Student: The target is a DUF177 domain-containing protein from Terrabacteria group bacterium ANGP1, possibly a single domain of it: MRVNIGPLLADRGAIRTVAYSEWVEPPAEDATLLQPVMGELVLAGTGRSVCLTGRLRTRLSLDCGACLAGYEHPLEFAVAEEFRRAAPFSAAGAGGERELDSDDFVVPVGPDDTFDLTEVVRQHLVLALPIAPRCREDCRGLCATCGADLNLGSCACAGRPADARRRLGAPGPAVRPGRRLTKKE

The starting design is a 66-residue minibinder: MSYKGLSDEEIKEEFIEEYKKEKSKLLERYSKAKNDSEERENIREEMYSLKLELIDKIIELRRERN

In silico complex, binder last:
């Protein structure tokens, strides 16, 4: 979805609120969106630029980075961007413009005063998702030798029969949206 | 660049820190170019290119996990 920010580009203090809701490209090949990415975004004019801010949320079906089990991952993230016209009105010596700082991203705006909001959201979604998400904090993962799910017990590959005594991985907590844990106190 | 001994999340954090360092250099140039509109526009283009490079690095890091 493209957004026209022309009315905001020269009107300091003008505000536009966007009720965002879109199915965007998943942030990884093994990720599936379970709902649209949604939330409230605010566009505010700052003189020669427009600032986009807000918070978005979604839910993803993911494979755990440790045990590879499918699970549901709720994700909430902030969006912050700044937009300016590329030229010719972007002359630096014209005055009145806010200086950029380390937290600002400058996204190009076409000559029609529009930007691709879907692409902006996709980029922030990529940044927000952990690289190796876990189905739970204490996930034991898979045995490197035989591939056994160590959350369901132990295997003989790490040692001898002594390791088998830990078949359920000891009593432990579990909170998960995914398939799992046989391990309960 | 070698990231030996780092987890994937730590590597992502290193990518973000490297991005912030390069962005800070561009912000310093931007401030010094106050009356040079062509240079300021070039710097904005470089900042966006840095962002795209960061996004691509993160996508590739995640792909390598597969």
């Amino acid at each position: 979805m493209r957004v026209n920010i022309g009315p905001l580009l020269a009107d300091r203090g003008a505000i536009r609120t966007v009720a965002y809701s879109e199915w965007v490209e998943p942030p990884a090949e093994d990720a599936t969106l379970l709902q649209p990415v949604m939330g409230e975004l605010v566009l505010a004019g700052t003189g020669r630029s427009v600032c986009l801010t807000g918070r978005l949320r979604t839910r993803l079906s993911l494979d755990c980075g440790a045990c590879l089990a499918g699970y549901e991952h709720p994700l909430e993230f902030a969006v912050a961007e700044e937009f300016r016209r590329a030229a010719p009105f972007s002359a630096a010596g014209a005055g009145g413009e806010r200086e950029l700082d380390s937290d600002d991203f400058v996204v190009p705006v076409g000559p029609d005063d529009t930007f691709d909001l879907t692409e902006v959201v996709r980029q922030h979604l990529v940044l927000a998702l952990p690289i190796a998400p876990r189905c739970r904090e204490d996930c034991r993962g898979l045995c490197a030798t035989c591939g056994a799910d160590l959350n369901l017990g132990s295997c003989a590959c790490a040692g001898r029969p002594a390791d088998a005594r830990r078949r359920l991985g000891a009593p432990g907590p579990a909170v998960r949206p995914g398939r799992r844990l046989t391990k309960k106190e | 660049m070698s990231y030996k001994g780092l987890s994937d999340e730590e590597i992502k954090e290193e990518f973000i820190e490297e991005y912030k360092k390069e962005k800070s250099k561009l912000l310093e140039r931007y401030s010094k170019a106050k009356n040079d509109s062509e240079e300021r526009e070039n710097i904005r283009e470089e900042m966006y290119s840095l962002k795209l490079e960061l996004i691509d690095k993160i996508i590739e890091l995640r792909r390598e996990r597969n």

How does it sit on the target?

Tutor: All structures and binding effects here are computed, and none is measured. Two binder helices form the interface. On the first, Glu9, Lys12 and Lys23 hydrogen-bond to the target's backbone, while Tyr19 and Tyr30 rest against target Phe105 and Leu100, respectively. On the second, Leu54, Ile55, Ile58 and Ile59 cover a hydrophobic patch at target Val126 and Leu127. Binder Lys51 forms a salt bridge with target Glu81, and both helices meet target Ile131.

Student: What happens in the first trial, with binder arginine 40 to valine and arginine 63 to leucine?

Tutor: Predicted binding is reduced. Binder Arg40 loses its salt bridge with target Glu99, and the valine only grazes target Ala86. Position 63 hardly reaches target Glu29 either way. The binder also shifts and loses first-helix contacts, so the cause is hard to assign. The starting design remains the running best.

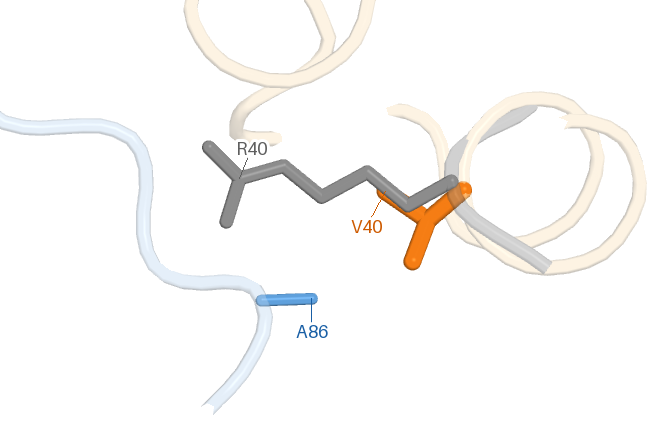
Arginine 40 to valine near target Ala86, with the old binder laid onto the new pose, the old side chain gray, the new one orange and the target blue. Throughout, dashed lines are the polar contacts of just the one model drawn; the text follows the consensus of the predictions, so the two can differ.

Student: What about aspartate 8 to proline with glutamate 41 to lysine?

Tutor: That design is predicted to bind more tightly and becomes the running best. Binder Pro8 lies against target Ile131, as the aspartate does, while position 41 gives up its contact with target Ala86. Elsewhere, binder Arg65 gains a salt bridge to target Asp30 and a hydrogen bond to the backbone of target Ile131. The benefit may be indirect, and neither replacement can take sole credit.

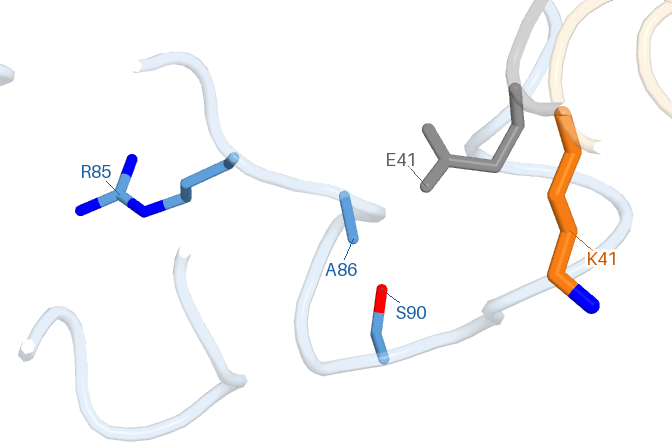
Glutamate 41 to lysine, with target Arg85, Ala86 and Ser90.

Student: And leucine 61 to isoleucine with arginine 62 to isoleucine?

Tutor: It is a poorer predicted binder. Late in the second helix, binder position 61 still meets target Ile131. Ile62 offers nonpolar contact but cannot reproduce the arginine's hydrogen bonds to the backbone of target Val126 and Leu129, a plausible source of the loss.

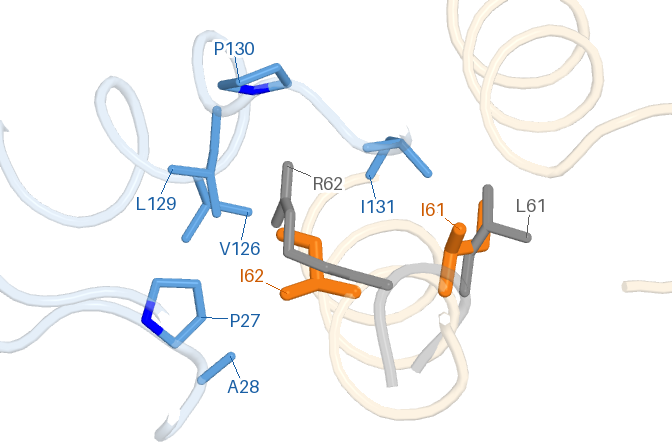
Arginine 62 to isoleucine and leucine 61 to isoleucine, with target Val126, Leu129 and Ile131.

Student: How do leucine 27 to threonine and arginine 62 to glutamine fare?

Tutor: The design is predicted to bind more weakly. Binder position 27 trades target Ser102 for Asp101. Binder Gln62 retains only the contact with target Ile131. Glutamine can donate hydrogen bonds, but may be too short to reach the backbone that arginine holds.

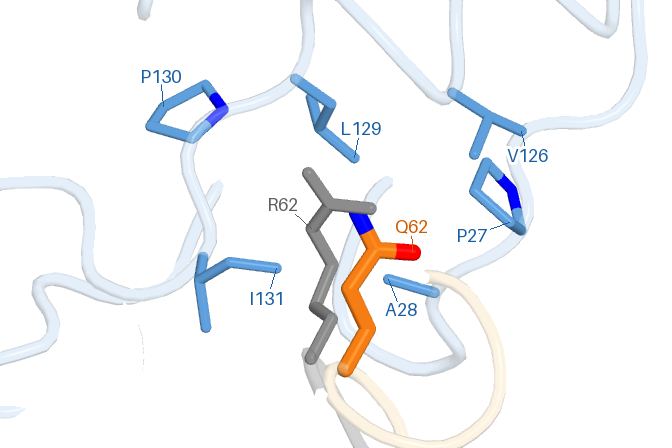
Arginine 62 to glutamine, with target Ala28, Val126, Leu129 and Ile131.

Student: What comes of methionine 47 to valine and isoleucine 58 to valine?

Tutor: Predicted binding is essentially unchanged, so neither is kept. Binder position 47 only brushes target Asp104 in both designs. Binder Val58 still reaches target Val126, suggesting that a slightly smaller hydrophobic side chain suffices there.

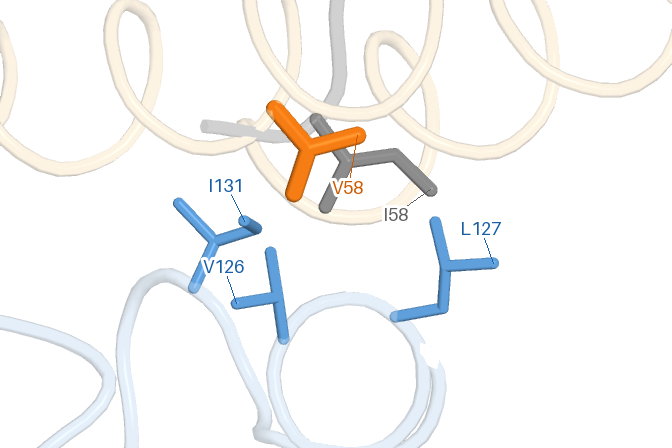
Isoleucine 58 to valine, with target Val126, Leu127 and Ile131.

Student: And methionine 47 to valine with arginine 65 to tyrosine?

Tutor: By the model, it is about as likely to bind, and the running best stands. Binder Val47 now meets target Phe105. Binder Tyr65 stays against target Ile131 but loses the backbone hydrogen bond and the salt bridge to target Asp30. Either gains offset losses, or those polar contacts matter little.

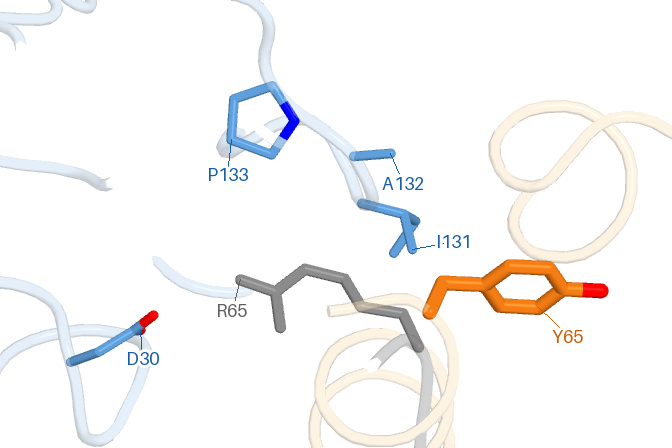
Arginine 65 to tyrosine, with target Asp30, Ile131 and Ala132.

Student: What about tyrosine 30 to tryptophan with methionine 47 to isoleucine?

Tutor: Predicted binding is greatly reduced. Binder Tyr30 rests on target Leu100, whereas the bulkier tryptophan lies against Glu97. Binder Leu27 also loses target Ser102, and binder Ile47 finds no lasting partner. The larger ring may fit this target loop badly.

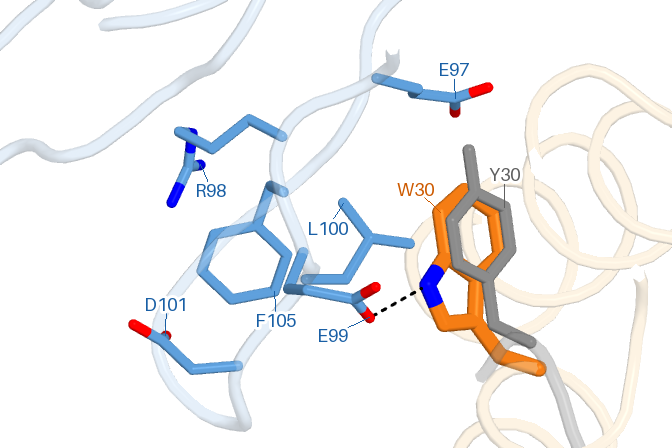
Tyrosine 30 to tryptophan, with target Glu97, Leu100 and Phe105.

Student: How about glutamate 9 to aspartate and leucine 27 to serine?

Tutor: Predicted binding stays about level, and neither is carried forward. Although shorter, binder Asp9 preserves the hydrogen bonds to the backbone of target Ile131 and Ala132. Binder Ser27 loses target Ser102 and only skims Asp104, so the leucine's contact seems dispensable.

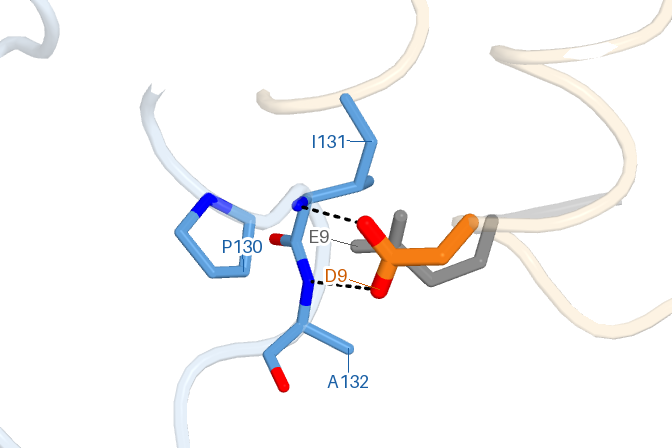
Glutamate 9 to aspartate, with target Pro130, Ile131 and Ala132.

Student: What does the trial of tyrosine 30 to valine and arginine 65 to lysine show?

Tutor: This is a much poorer predicted binder. The small Val30 no longer reaches target Leu100. Binder Lys65 keeps the positive charge but not the salt bridge to target Asp30, and other contacts fall away on both helices. Since position 65 tolerates tyrosine in another pairing, losing the ring at 30 is the likelier cause.

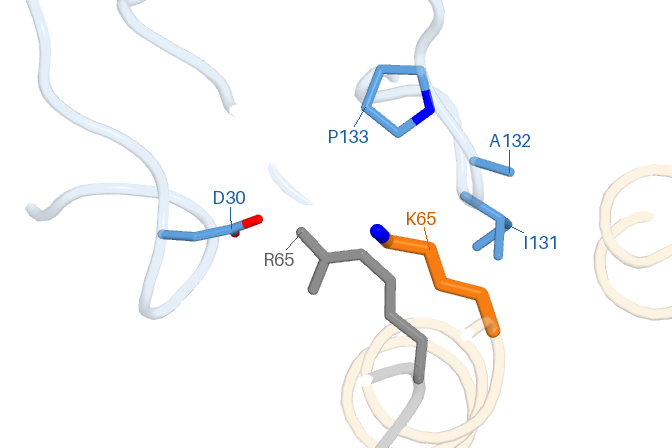
Arginine 65 to lysine, with target Asp30, Ile131 and Ala132.

Student: And lysine 51 to threonine with arginine 65 to methionine?

Tutor: The model makes it less likely to bind. Binder Thr51 touches target Gln123, but the lysine's hydrogen bond to it and salt bridge to target Glu81 are gone. Binder Met65 keeps only nonpolar contact with target Ile131. The binder shifts, and its Glu9 and Lys12 lose some backbone bonding. Lys51 may help hold the helices in register.

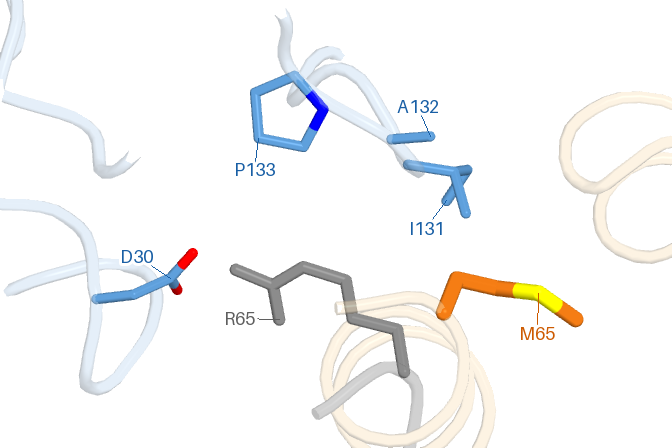
Arginine 65 to methionine, with target Asp30, Ile131 and Ala132.

Student: What about arginine 44 to leucine and methionine 47 to isoleucine?

Tutor: Predicted binding is improved, and both join the running best. Binder Ile47 settles against target Val106, where methionine only brushes Asp104. Binder Leu44 lightly touches target Arg84, Arg85, Leu100, Val106 and Pro108. Removing a positive charge near those arginines may help, as may the added nonpolar surface, but the trial does not separate the replacements. The gain comes even though binder Arg40 and Arg65 lose their salt bridges.

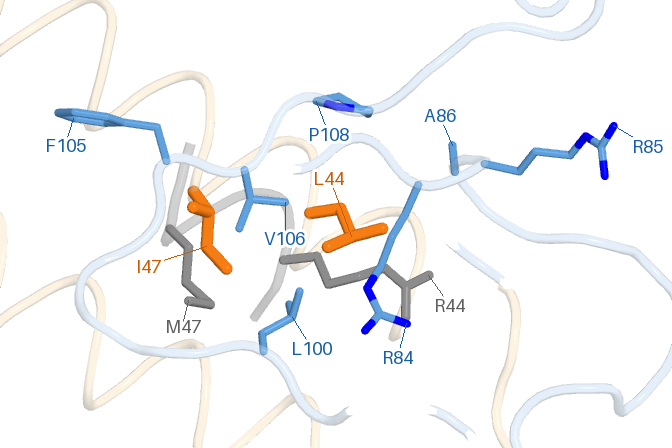
Arginine 44 to leucine and methionine 47 to isoleucine, with target Arg84, Arg85, Val106 and Pro108.

Student: How do tyrosine 19 to leucine and lysine 23 to leucine fare?

Tutor: The design is predicted to bind far more weakly. Binder position 19 loses its aromatic partner, target Phe105. Binder Leu23 cannot make the lysine's hydrogen bonds to the backbone of target Ser102 and Asp104. The binder adopts a different pose, suggesting that one or both original residues anchor the first helix.

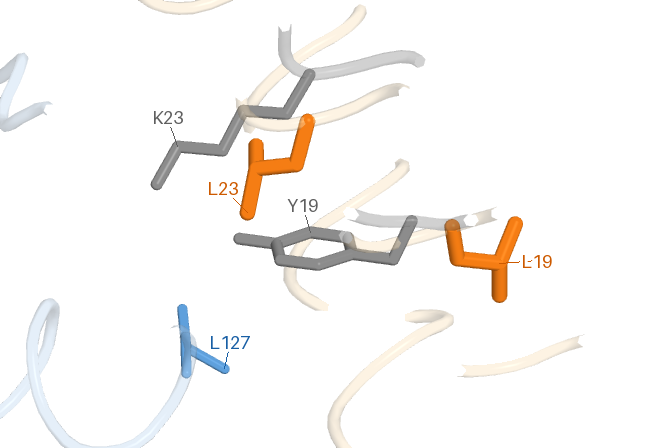
Lysine 23 to leucine and tyrosine 19 to leucine, with target Leu127 and the old binder laid onto the new pose.

Student: And lysine 41 to isoleucine with lysine 51 to tyrosine?

Tutor: Predicted binding is reduced. Binder position 41 meets target Ala86 either way. Binder Tyr51 lies against target Phe105, Gln123 and Leu127, but forfeits the Glu81 salt bridge and the Gln123 hydrogen bond. As with threonine, simple contact seems a poor substitute for the lysine's polar bonds.

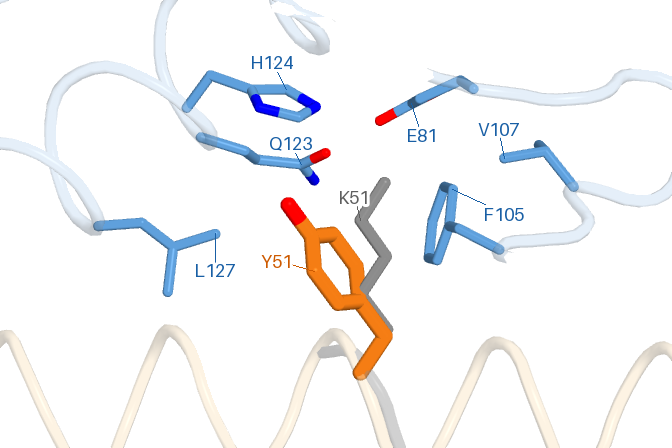
Lysine 51 to tyrosine, with target Glu81, Phe105, Gln123 and Leu127.

Student: What happens with tyrosine 48 to histidine and arginine 62 to glutamine?

Tutor: The result is a poorer predicted binder. Binder His48 has only a faint hold on target Val107 and Pro108, where the tyrosine sits closely. Binder Gln62 again lacks the bonds to the backbone of target Val126 and Leu129.

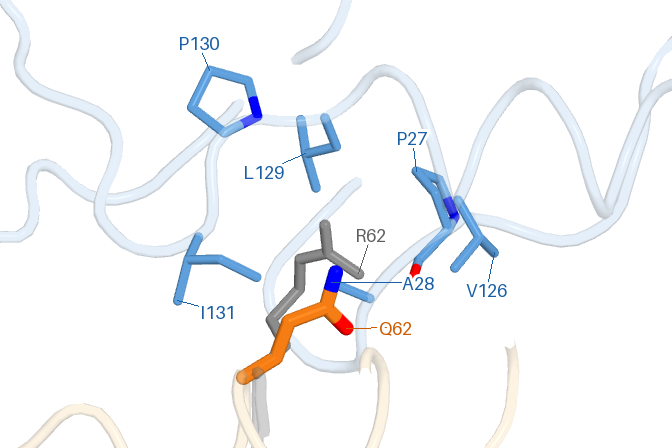
Arginine 62 to glutamine, with target Pro27, Ala28, Val126 and Leu129.

Student: And tyrosine 48 to histidine with arginine 65 to tyrosine?

Tutor: Predicted binding is about the same, so the running best stays. Here binder His48 keeps target Val107 and Pro108. Binder Tyr65 retains target Ile131 while losing Ala132 and a hydrogen bond to the backbone of target Gly65. Histidine thus seems tolerable, which points toward Gln62 as the previous trial's problem.

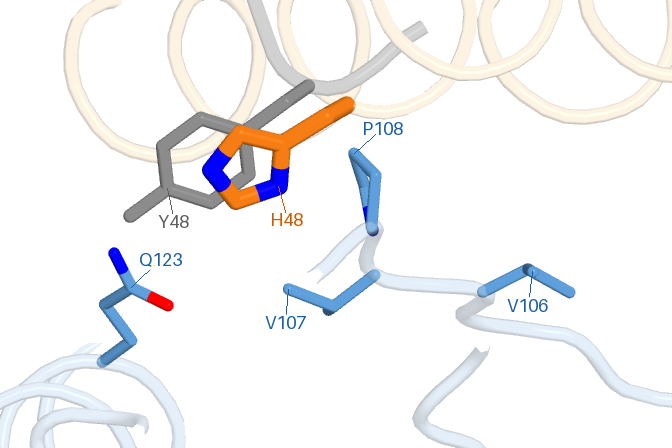
Tyrosine 48 to histidine, with target Val107 and Pro108.

Student: Which design is best overall?

Tutor: It carries aspartate 8 to proline, glutamate 41 to lysine, arginine 44 to leucine and methionine 47 to isoleucine. It is a better predicted binder than the start, with a confidently modelled interface. Its sequence is: MSYKGLSPEEIKEEFIEEYKKEKSKLLERYSKAKNDSEERKNILEEIYSLKLELIDKIIELRRERN

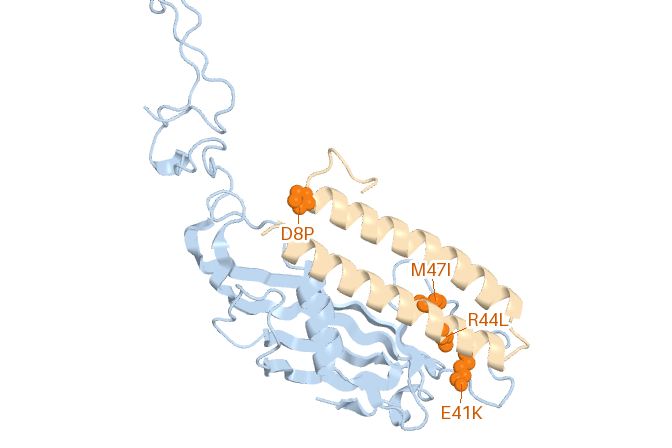
The whole final complex, with the target pale blue, the binder pale orange and side chains that differ from the start as orange spheres.

Student: So what does this target want from a binder?

Tutor: The predictions favor hydrophobic cover for target Val126, Leu127 and Ile131, from binder positions 54, 55, 58, 59 and 61. Around it they favor long, positively charged hydrogen-bond donors: binder Lys51 for target Glu81 and Gln123, and binder Lys23 and Arg62 for the target's backbone. They also favor tyrosines at binder 19 and 30, against target Phe105 and Leu100, and nonpolar side chains at binder 44 and 47, near target Val106.

Binder positions 9, 27, 48, 58 and 65 appear to allow some variation. Because the replacements come in pairs, these assignments are inferences, but the predictions argue against enlarging or removing the ring at 30, and against trading the polar bonds at 23, 51 or 62 for shorter or more hydrophobic side chains.